Designing a minibinder for RC1301

A binder for this site on UPF0235 protein RC1301, from Rickettsia conorii, faces a mixed surface: a helix displaying nonpolar and aromatic side chains, bordered by charged groups and exposed backbone. Burying the former is generally favorable, while polar groups that lose their water need new partners.

Target sequence: MDKFYNYNSSSHQALLSFKVKPNSKQNLISNFVIINNIPYLKLSIKAIPEQGKANEEIINYLAKEWKLSRSNIEIIKGHTHSLKTILIKNINEDYLNLIINSYIK

Starting minibinder, 90 residues: GEEELQEILNEALRFVRRQLAEAAASDVPDERLAEAVRRVLRAKRRVEAAVRREGETDPQRIRQRLAAEGLRALRSMGFRLPAEAEELLQ

Backbone model:
């Protein structure tokens, strides 16, 4: 398994690490950066760094960009931190691989 | 260089993925989705090999080539593509 995400095939769930930059000019996923041997997907978000607004915009943006249901995306760690862990439920592993590989340089 | 080529291919791959997701918004069986993904990734490998062999360096031509190959793979499986995507195949 690539170390860019964790996938549980029995539950069809993935854990992804993000490094979020709020108050940006646009919503944009760019590429991975390695911090302490953990790959974080860099994510720029327009919302001001108020916890509720930025977190809601993250979920909305990922749902739209990756064509996932909002109810299947949950921030489980880092609600008030730029380094966040996000749970994605009910996702096909091959589709997830397509998503993730499109951000690896 | 190699990083620039991968980013160009990745941009095209993300475009094709968005078209796949739009076409598969209804209940598409997991195996059909998995096959579509396999074909798109196969198209990426073919285009990457061809670009390297030919020495093609124009980002727009490379993106267009992979986008077209990926979309053709989806259409051949019966996925309905948006009008914008169909224009790229003309």
């Amino acid at each position: 398994m690539d170390k860019f995400y964790n996938y549980n095939s029995s539950s069809h769930q993935a854990l992804l690490s993000f490094k979020v930059k709020p108050n940006s000019k646009q919503n944009l996923i760019s590429n991975f950066v390695i911090i302490n041997n953990i790959p974080y997907l860099k994510l720029s978000i327009k919302a001001i760094p108020e916890q509720g607004k930025a977190n809601e915009e993250i979920i909305n943006y990922l749902a739209k960009e990756w064509k996932l249901s909002r109810s299947n995306i949950e921030i489980i760690k880092g609600h008030t931190h730029s380094l966040k862990t996000i749970l994605i439920k009910n996702i096909n592993e091959d589709y997830l691989n397509l998503i993730i590989n499109s951000y690896i340089k | 260089g190699e990083e620039e080529l991968q980013e160009i291919l990745n941009e095209a791959l993300r475009f094709v993925r968005r078209q796949l997701a739009e076409a598969a918004a209804s209940d598409v069986p997991d195996e059909r989705l998995a096959e579509a993904v396999r074909r798109v990734l196969r198209a990426k490998r073919r285009v990457e090999a061809a670009v390297r062999r030919e020495g093609e360096t124009d980002p727009q031509r490379i993106r267009q080539r992979l986008a077209a190959e990926g979309l053709r793979a989806l259409r051949s499986m019966g996925f309905r593509l948006p009008a914008e995507a169909e224009e790229l195949l003309q």

Every structure and change in binding described here is computed, and none is measured.

At the start, the binder's first helix sets Asn10, Leu13 and Arg14 around target Ser102. Binder Arg17 reaches across target Tyr95, Leu98 and Ile99 to Glu65, while Val37 and Leu41 of the binder's second helix meet target Leu98. Each mutant is made from, and compared with, the best binder so far, called the parent sequence.

1. What does valine in place of Arg17, in the first helix, do? Result: The mutant is less likely to bind, by the model. Arginine lays its stem on target Tyr95, Leu98 and Ile99, forms a salt bridge with Glu65 and hydrogen-bonds to Tyr103. Short, branched valine cannot make those polar bonds and probably covers less of the nonpolar patch, though its placement is uncertain.

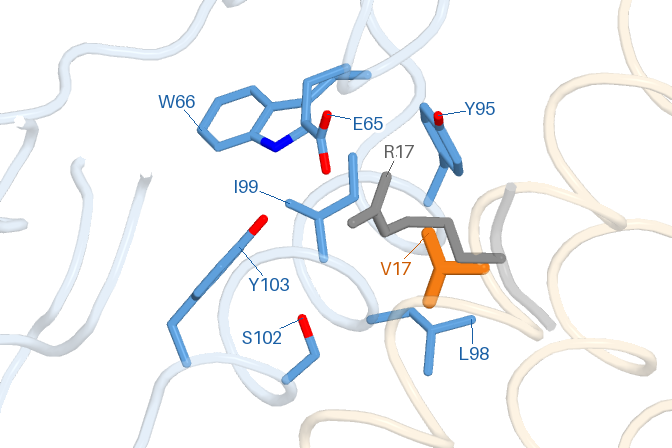
Valine (orange) in place of Arg17 (gray), with target residues including Glu65, Tyr95 and Leu98 in blue. Throughout, dashed lines are the polar contacts of just the one model drawn; the discussion ignores those that don't recur across predictions.

2. What about lysine in place of Asn10, isoleucine in place of Arg17 and glutamate in place of Ala34? Result: This mutant scores far below the parent sequence. No reliable pose emerges. Binder Ala34 rests against target Asp94, so glutamate there may be repelled, but that cannot be separated from the other substitutions.

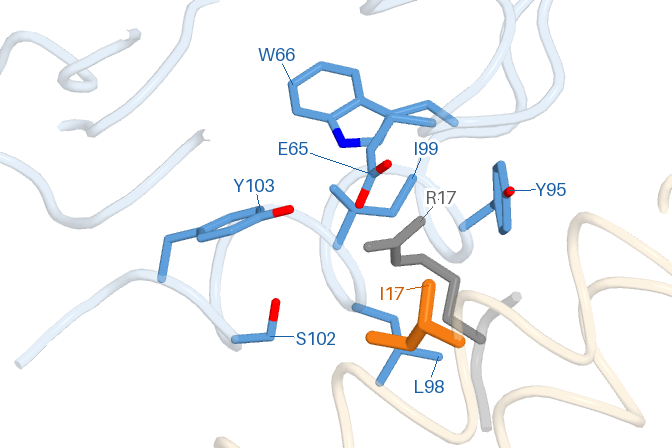
Isoleucine in place of Arg17, with target Glu65, Tyr95, Leu98 and Ile99.

3. How do aspartate in place of Asn10, phenylalanine in place of Arg17 and leucine in place of Ala21 fare? Result: The modelled interface deteriorates sharply. Ala21, in the binder's loop, lies against target Lys67 and Tyr95. Enlarging it beside a rigid ring at position 17 could cause crowding, although the mutant's pose is too doubtful to confirm this.

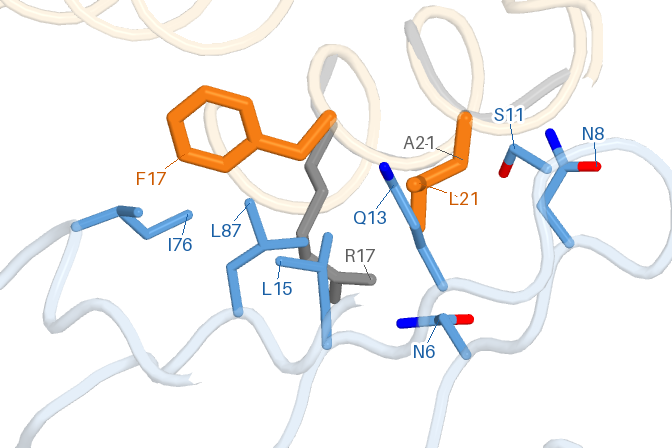
Phenylalanine in place of Arg17 and leucine in place of Ala21, old binder overlaid on the new pose, with target Gln13, Leu15 and Ile76.

4. What follows from methionine in place of Arg17, lysine in place of Val37 and tyrosine in place of Leu41? Result: The set is predicted to diminish binding greatly. Binder Val37 and Leu41 both touch target Leu98, where a charge and a bulky ring may fit poorly. Without a dependable structure, the cause stays open.

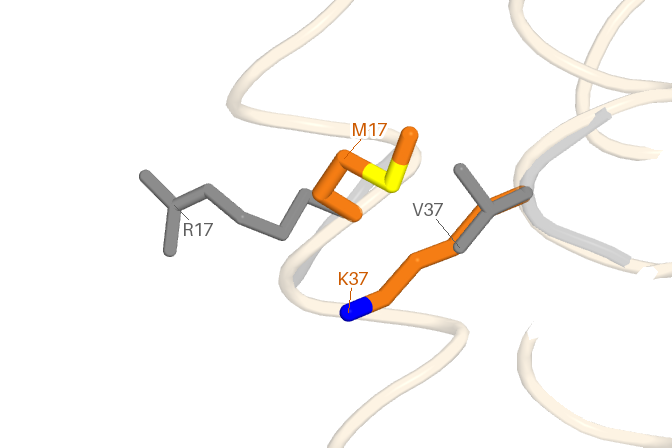
Methionine in place of Arg17 and lysine in place of Val37, old binder overlaid on the new pose.

5. What happens with aspartate in place of Gly1, phenylalanine in place of Arg17 and leucine in place of Ala21? Result: The mutant comes out far behind in the prediction. Its placement is unresolved. Since binder Gly1 has no lasting contact with the target, suspicion falls on the pair shared with mutant 3, at positions that both face target Tyr95.

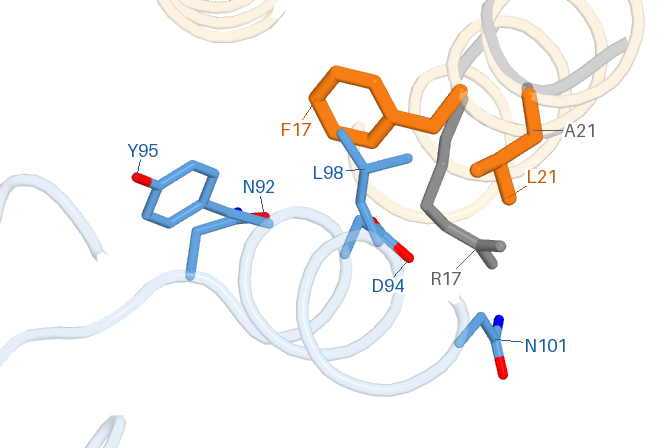
Phenylalanine in place of Arg17 and leucine in place of Ala21, overlaid, with target Asp94, Tyr95 and Leu98.

6. What about lysine in place of Asn10, leucine in place of Arg17 and alanine in place of Val37? Result: The modelled interface improves greatly, and this mutant becomes the parent sequence. Leu17 gives up arginine's polar bonds but still covers target Tyr95, Leu98 and Ile99, plausibly reaching further than valine can. Binder position 37 keeps target Leu98 and trades Asp94 for Tyr95, a more natural partner for a methyl group, while binder Arg38 now meets Asp94. Lys10 lies along target Ser102, Tyr103 and Ile104 without asparagine's hydrogen bond. No single substitution can take the credit.

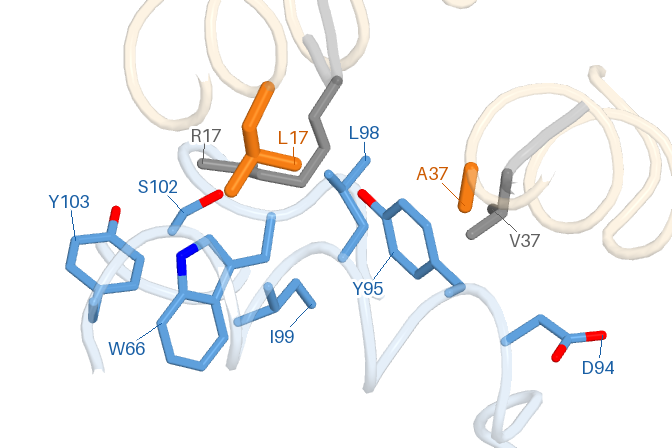
Leucine in place of Arg17 and alanine in place of Val37, with target Asp94, Tyr95, Leu98 and Ile99.

7. How do aspartate in place of Lys10, glutamate in place of Ala34 and methionine in place of Leu41 fare? Result: The mutant is far less likely to bind, by the model. It finds no settled pose. In the parent sequence, Lys10 covers target Ser102 to Ile104, Ala34 touches target Asn92, and Leu41 meets target Asn97, Leu98 and Asn101. The new acids may sit poorly near backbone carbonyls and target Asp94, but methionine could also contribute.

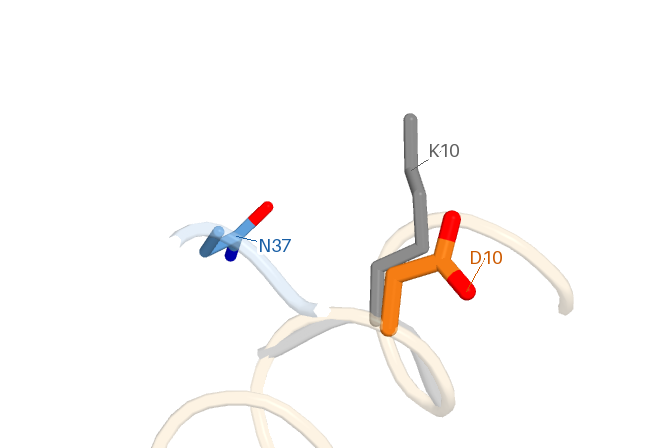
Aspartate in place of Lys10, overlaid, with target Asn37.

8. What does glutamine in place of Glu31, in the second helix, do? Result: It scores below the parent sequence. Glutamate only grazes target Asn92, and glutamine has no consistent partner. Elsewhere, binder Ala34 leaves Asn92 while binder Lys10 gains a hydrogen bond to target Ile104. These mixed shifts do not explain the decline.

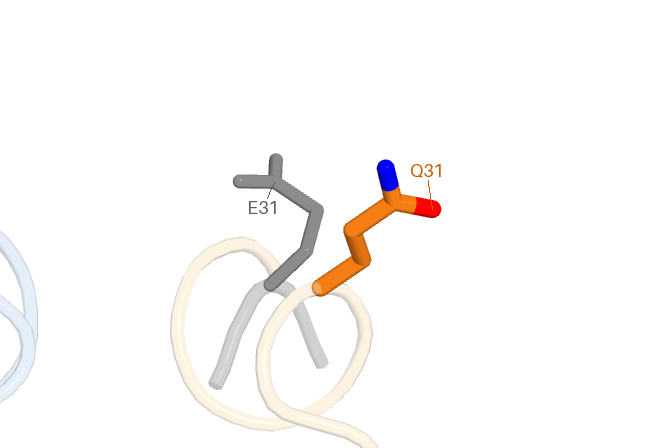
Glutamine in place of Glu31, old binder overlaid on the new pose.

9. What happens with glycine in place of Asp27, in the loop? Result: The substitution is predicted to diminish binding. Neither residue holds a contact with the target, and shifts elsewhere offer no clear cause. Glycine may loosen the loop that positions the helices.

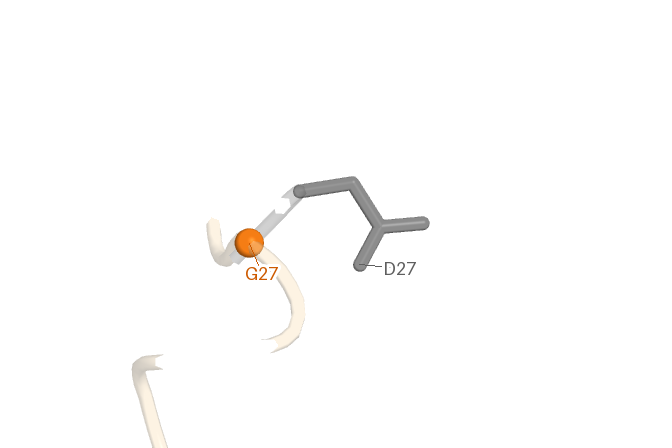
Glycine in place of Asp27.

10. What follows from asparagine in place of Lys10, phenylalanine in place of Leu33 and glycine in place of Ala34? Result: The mutant comes out slightly ahead in the prediction, and all three substitutions are kept. Asn10 recovers its hydrogen bond to the backbone of target Ile104. Phe33 meets target Tyr95 as leucine did, now offering an aromatic surface, and Gly34 just brushes target Asn92, Asp94 and Tyr95. Any of these could supply the small gain, but lysine is evidently not needed to retain the advance of mutant 6.

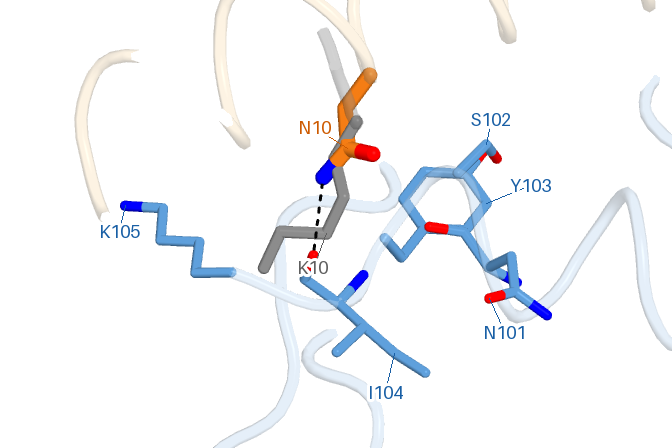
Asparagine in place of Lys10, with target Ser102, Tyr103 and Ile104.

11. What about arginine in place of Leu17, serine in place of Ala24 and alanine in place of Gly34? Result: The mutant scores about level with the parent sequence, which stays. Arg17 regains the salt bridge to target Glu65 and hydrogen-bonds to Ser102 and Tyr103, but neither it nor binder Leu20 now covers target Tyr95. Ser24 skims target Lys67, and Ala34 rests on target Asn92. Polar gains may offset lost nonpolar packing.

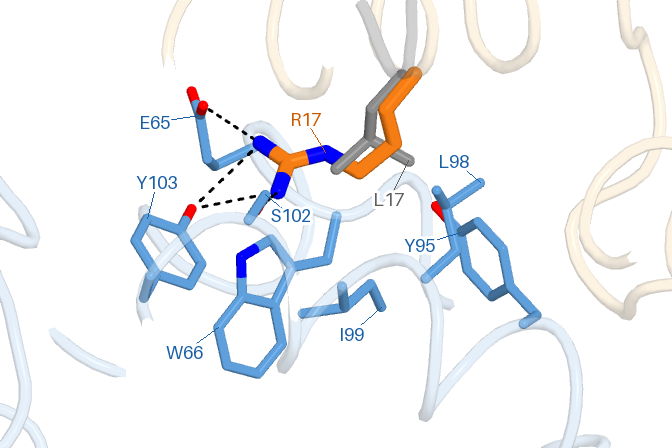
Arginine in place of Leu17, with target Glu65, Tyr95, Ser102 and Tyr103.

12. What does leucine in place of Arg14, in the first helix, do? Result: The modelled interface deteriorates severely. Arginine lies against target Ser102 and Tyr103 and hydrogen-bonds to the Ser102 backbone. Leucine's side chain cannot donate that bond, which may be why the model no longer places the binder reliably.

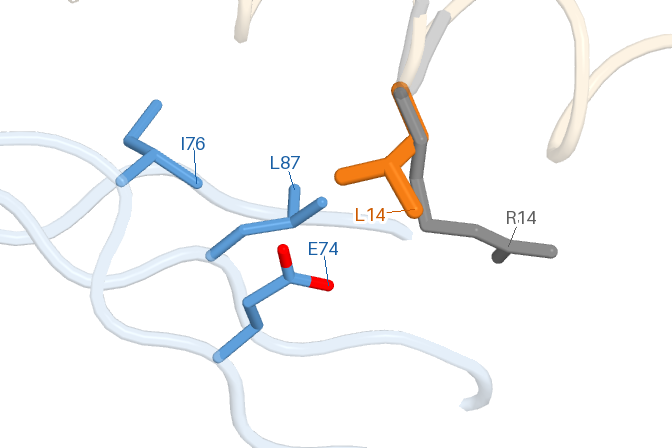
Leucine in place of Arg14, overlaid, with target Glu74, Ile76 and Leu87.

13. How does aspartate in place of Asn10 fare alone? Result: It is predicted to diminish binding greatly. The pose becomes uncertain. Aspartate has nearly the shape of asparagine but carries a negative charge and lacks the amide donor. Since both asparagine and lysine are accommodated beside the backbone of target Ile104, this spot probably wants a donor and resists an acid.

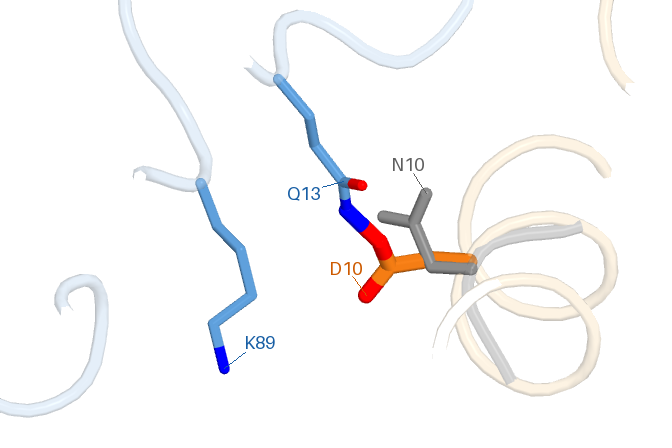
Aspartate in place of Asn10, overlaid, with target Gln13 and Lys89.

14. What happens with tryptophan in place of Gly34? Result: The mutant scores far below the parent sequence. It has no trustworthy pose. Glycine sits close to target Asn92, Asp94 and Tyr95, and alanine also fits here, so the likely trouble is a large indole wedging the second helix away.

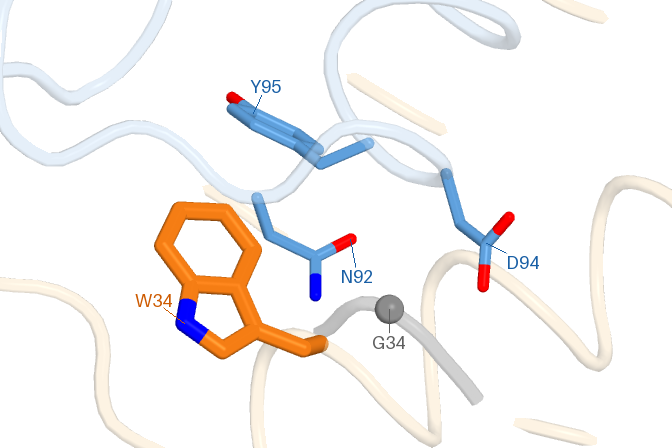
Tryptophan in place of Gly34, with target Asn92, Asp94 and Tyr95.

15. What does tyrosine in place of Leu20, in the loop, do? Result: It is predicted to boost binding and joins the parent sequence. Leucine reaches only target Tyr95, whereas tyrosine also meets Lys67 and Leu98. Its broad ring seems well suited to spanning a lysine stem and a nonpolar patch. Binder Leu13 also gains contact with target Leu98, and binder Ala37 with target Tyr95.

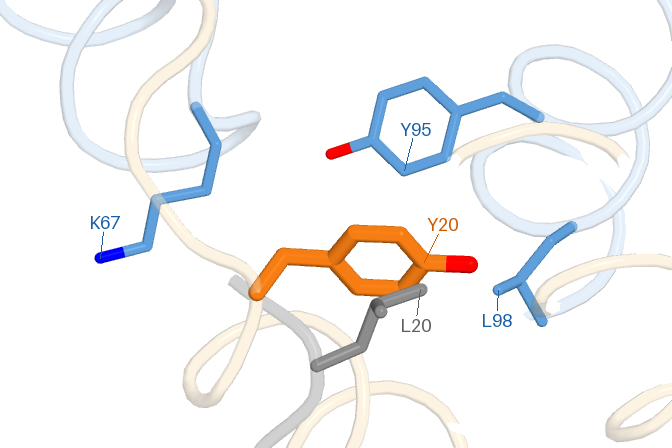
Tyrosine in place of Leu20, with target Lys67, Tyr95 and Leu98.

16. What about lysine in place of Leu17, valine in place of Ala24 and glutamate in place of Gly34? Result: The mutant comes out far behind in the prediction. Its pose is unreliable, so causes are conjectural. Lysine brings charge to target Tyr95, Leu98 and Ile99, perhaps without reproducing arginine's hydrogen bonds, and glutamate would approach target Asp94. Binder Ala24 only grazes target Ser69, leaving valine's role unclear.

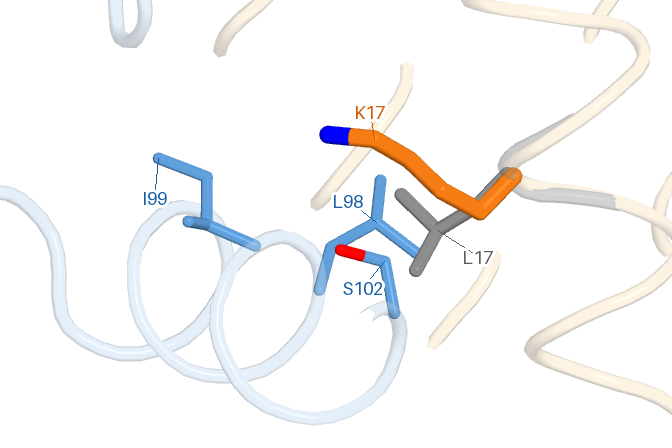
Lysine in place of Leu17, overlaid, with target Leu98, Ile99 and Ser102.

17. What follows from glutamate in place of Asn10, leucine in place of Tyr20 and glutamate in place of Gly34? Result: The mutant is much less likely to bind, by the model. No convincing complex forms. It removes the ring spanning target Lys67, Tyr95 and Leu98, and probably adds to that cost by aiming acids at target Asp94 and the Ile104 backbone.

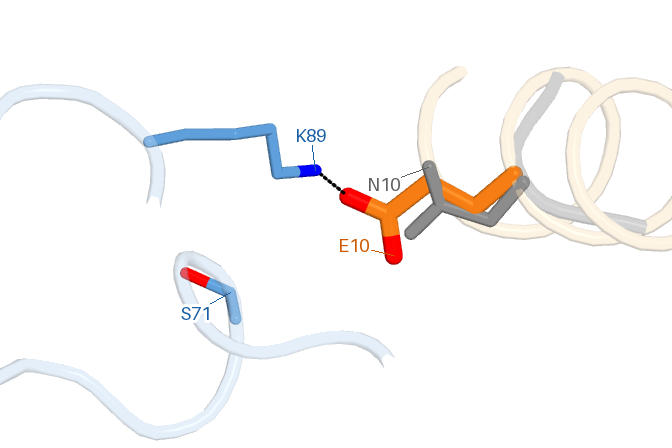
Glutamate in place of Asn10, overlaid, with target Ser71 and Lys89.

18. How does methionine in place of Ala23, in the loop, fare? Result: The modelled interface deteriorates greatly. Alanine's backbone hydrogen-bonds to that of target Lys67, whereas methionine makes no persistent contact. Binder Tyr20 also loses Lys67, and binder Leu13 and Ala37 lose target Leu98 and Tyr95, respectively. The loop appears to shift, at a cost that a new salt bridge from binder Glu22 to target Lys67 does not repay.

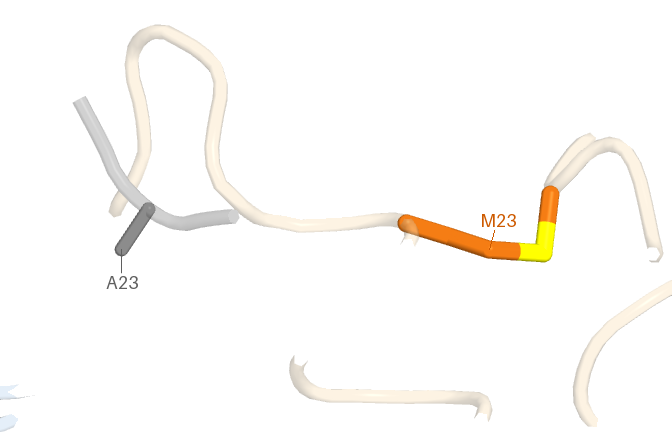
Methionine in place of Ala23, old binder overlaid on the new pose.

The best design overall is mutant 15, which comes out far ahead of the start in the prediction and has a confidently modelled interface. It differs from the start by carrying Leu17, Tyr20, Phe33, Gly34 and Ala37.

Final sequence: GEEELQEILNEALRFVLRQYAEAAASDVPDERFGEAARRVLRAKRRVEAAVRREGETDPQRIRQRLAAEGLRALRSMGFRLPAEAEELLQ

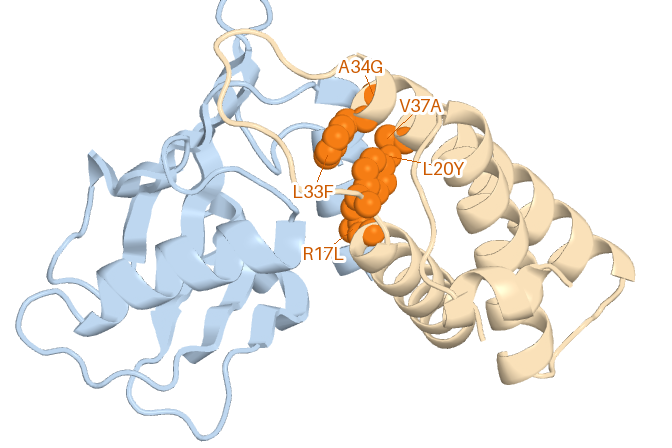
The final complex, target pale blue and binder pale orange, with side chains that differ from the start as orange spheres.

The predictions favor a binder that covers target Tyr95, Leu98 and Ile99 with nonpolar and aromatic side chains. Binder Leu17, Tyr20, Phe33 and Ala37 do this, supported by Leu13, Val40 and Leu41, though only tyrosine's benefit is shown in isolation. Position 17 seems to need reach: leucine or arginine can serve, while valine falls behind.

Around that patch, the predictions favor hydrogen bonds to the target backbone: binder Asn10 to target Ile104, binder Arg14 to target Ser102, and the backbone of a small Ala23 to target Lys67. Binder position 34 is best kept to glycine or alanine.

They disfavor aspartate at binder position 10, leucine at 14, methionine at 23 and tryptophan at 34. Glutamate at 34 is also suspect, although it appears only alongside other substitutions. Binder Asp27 and Glu31 are worth retaining despite making little or no contact with the target.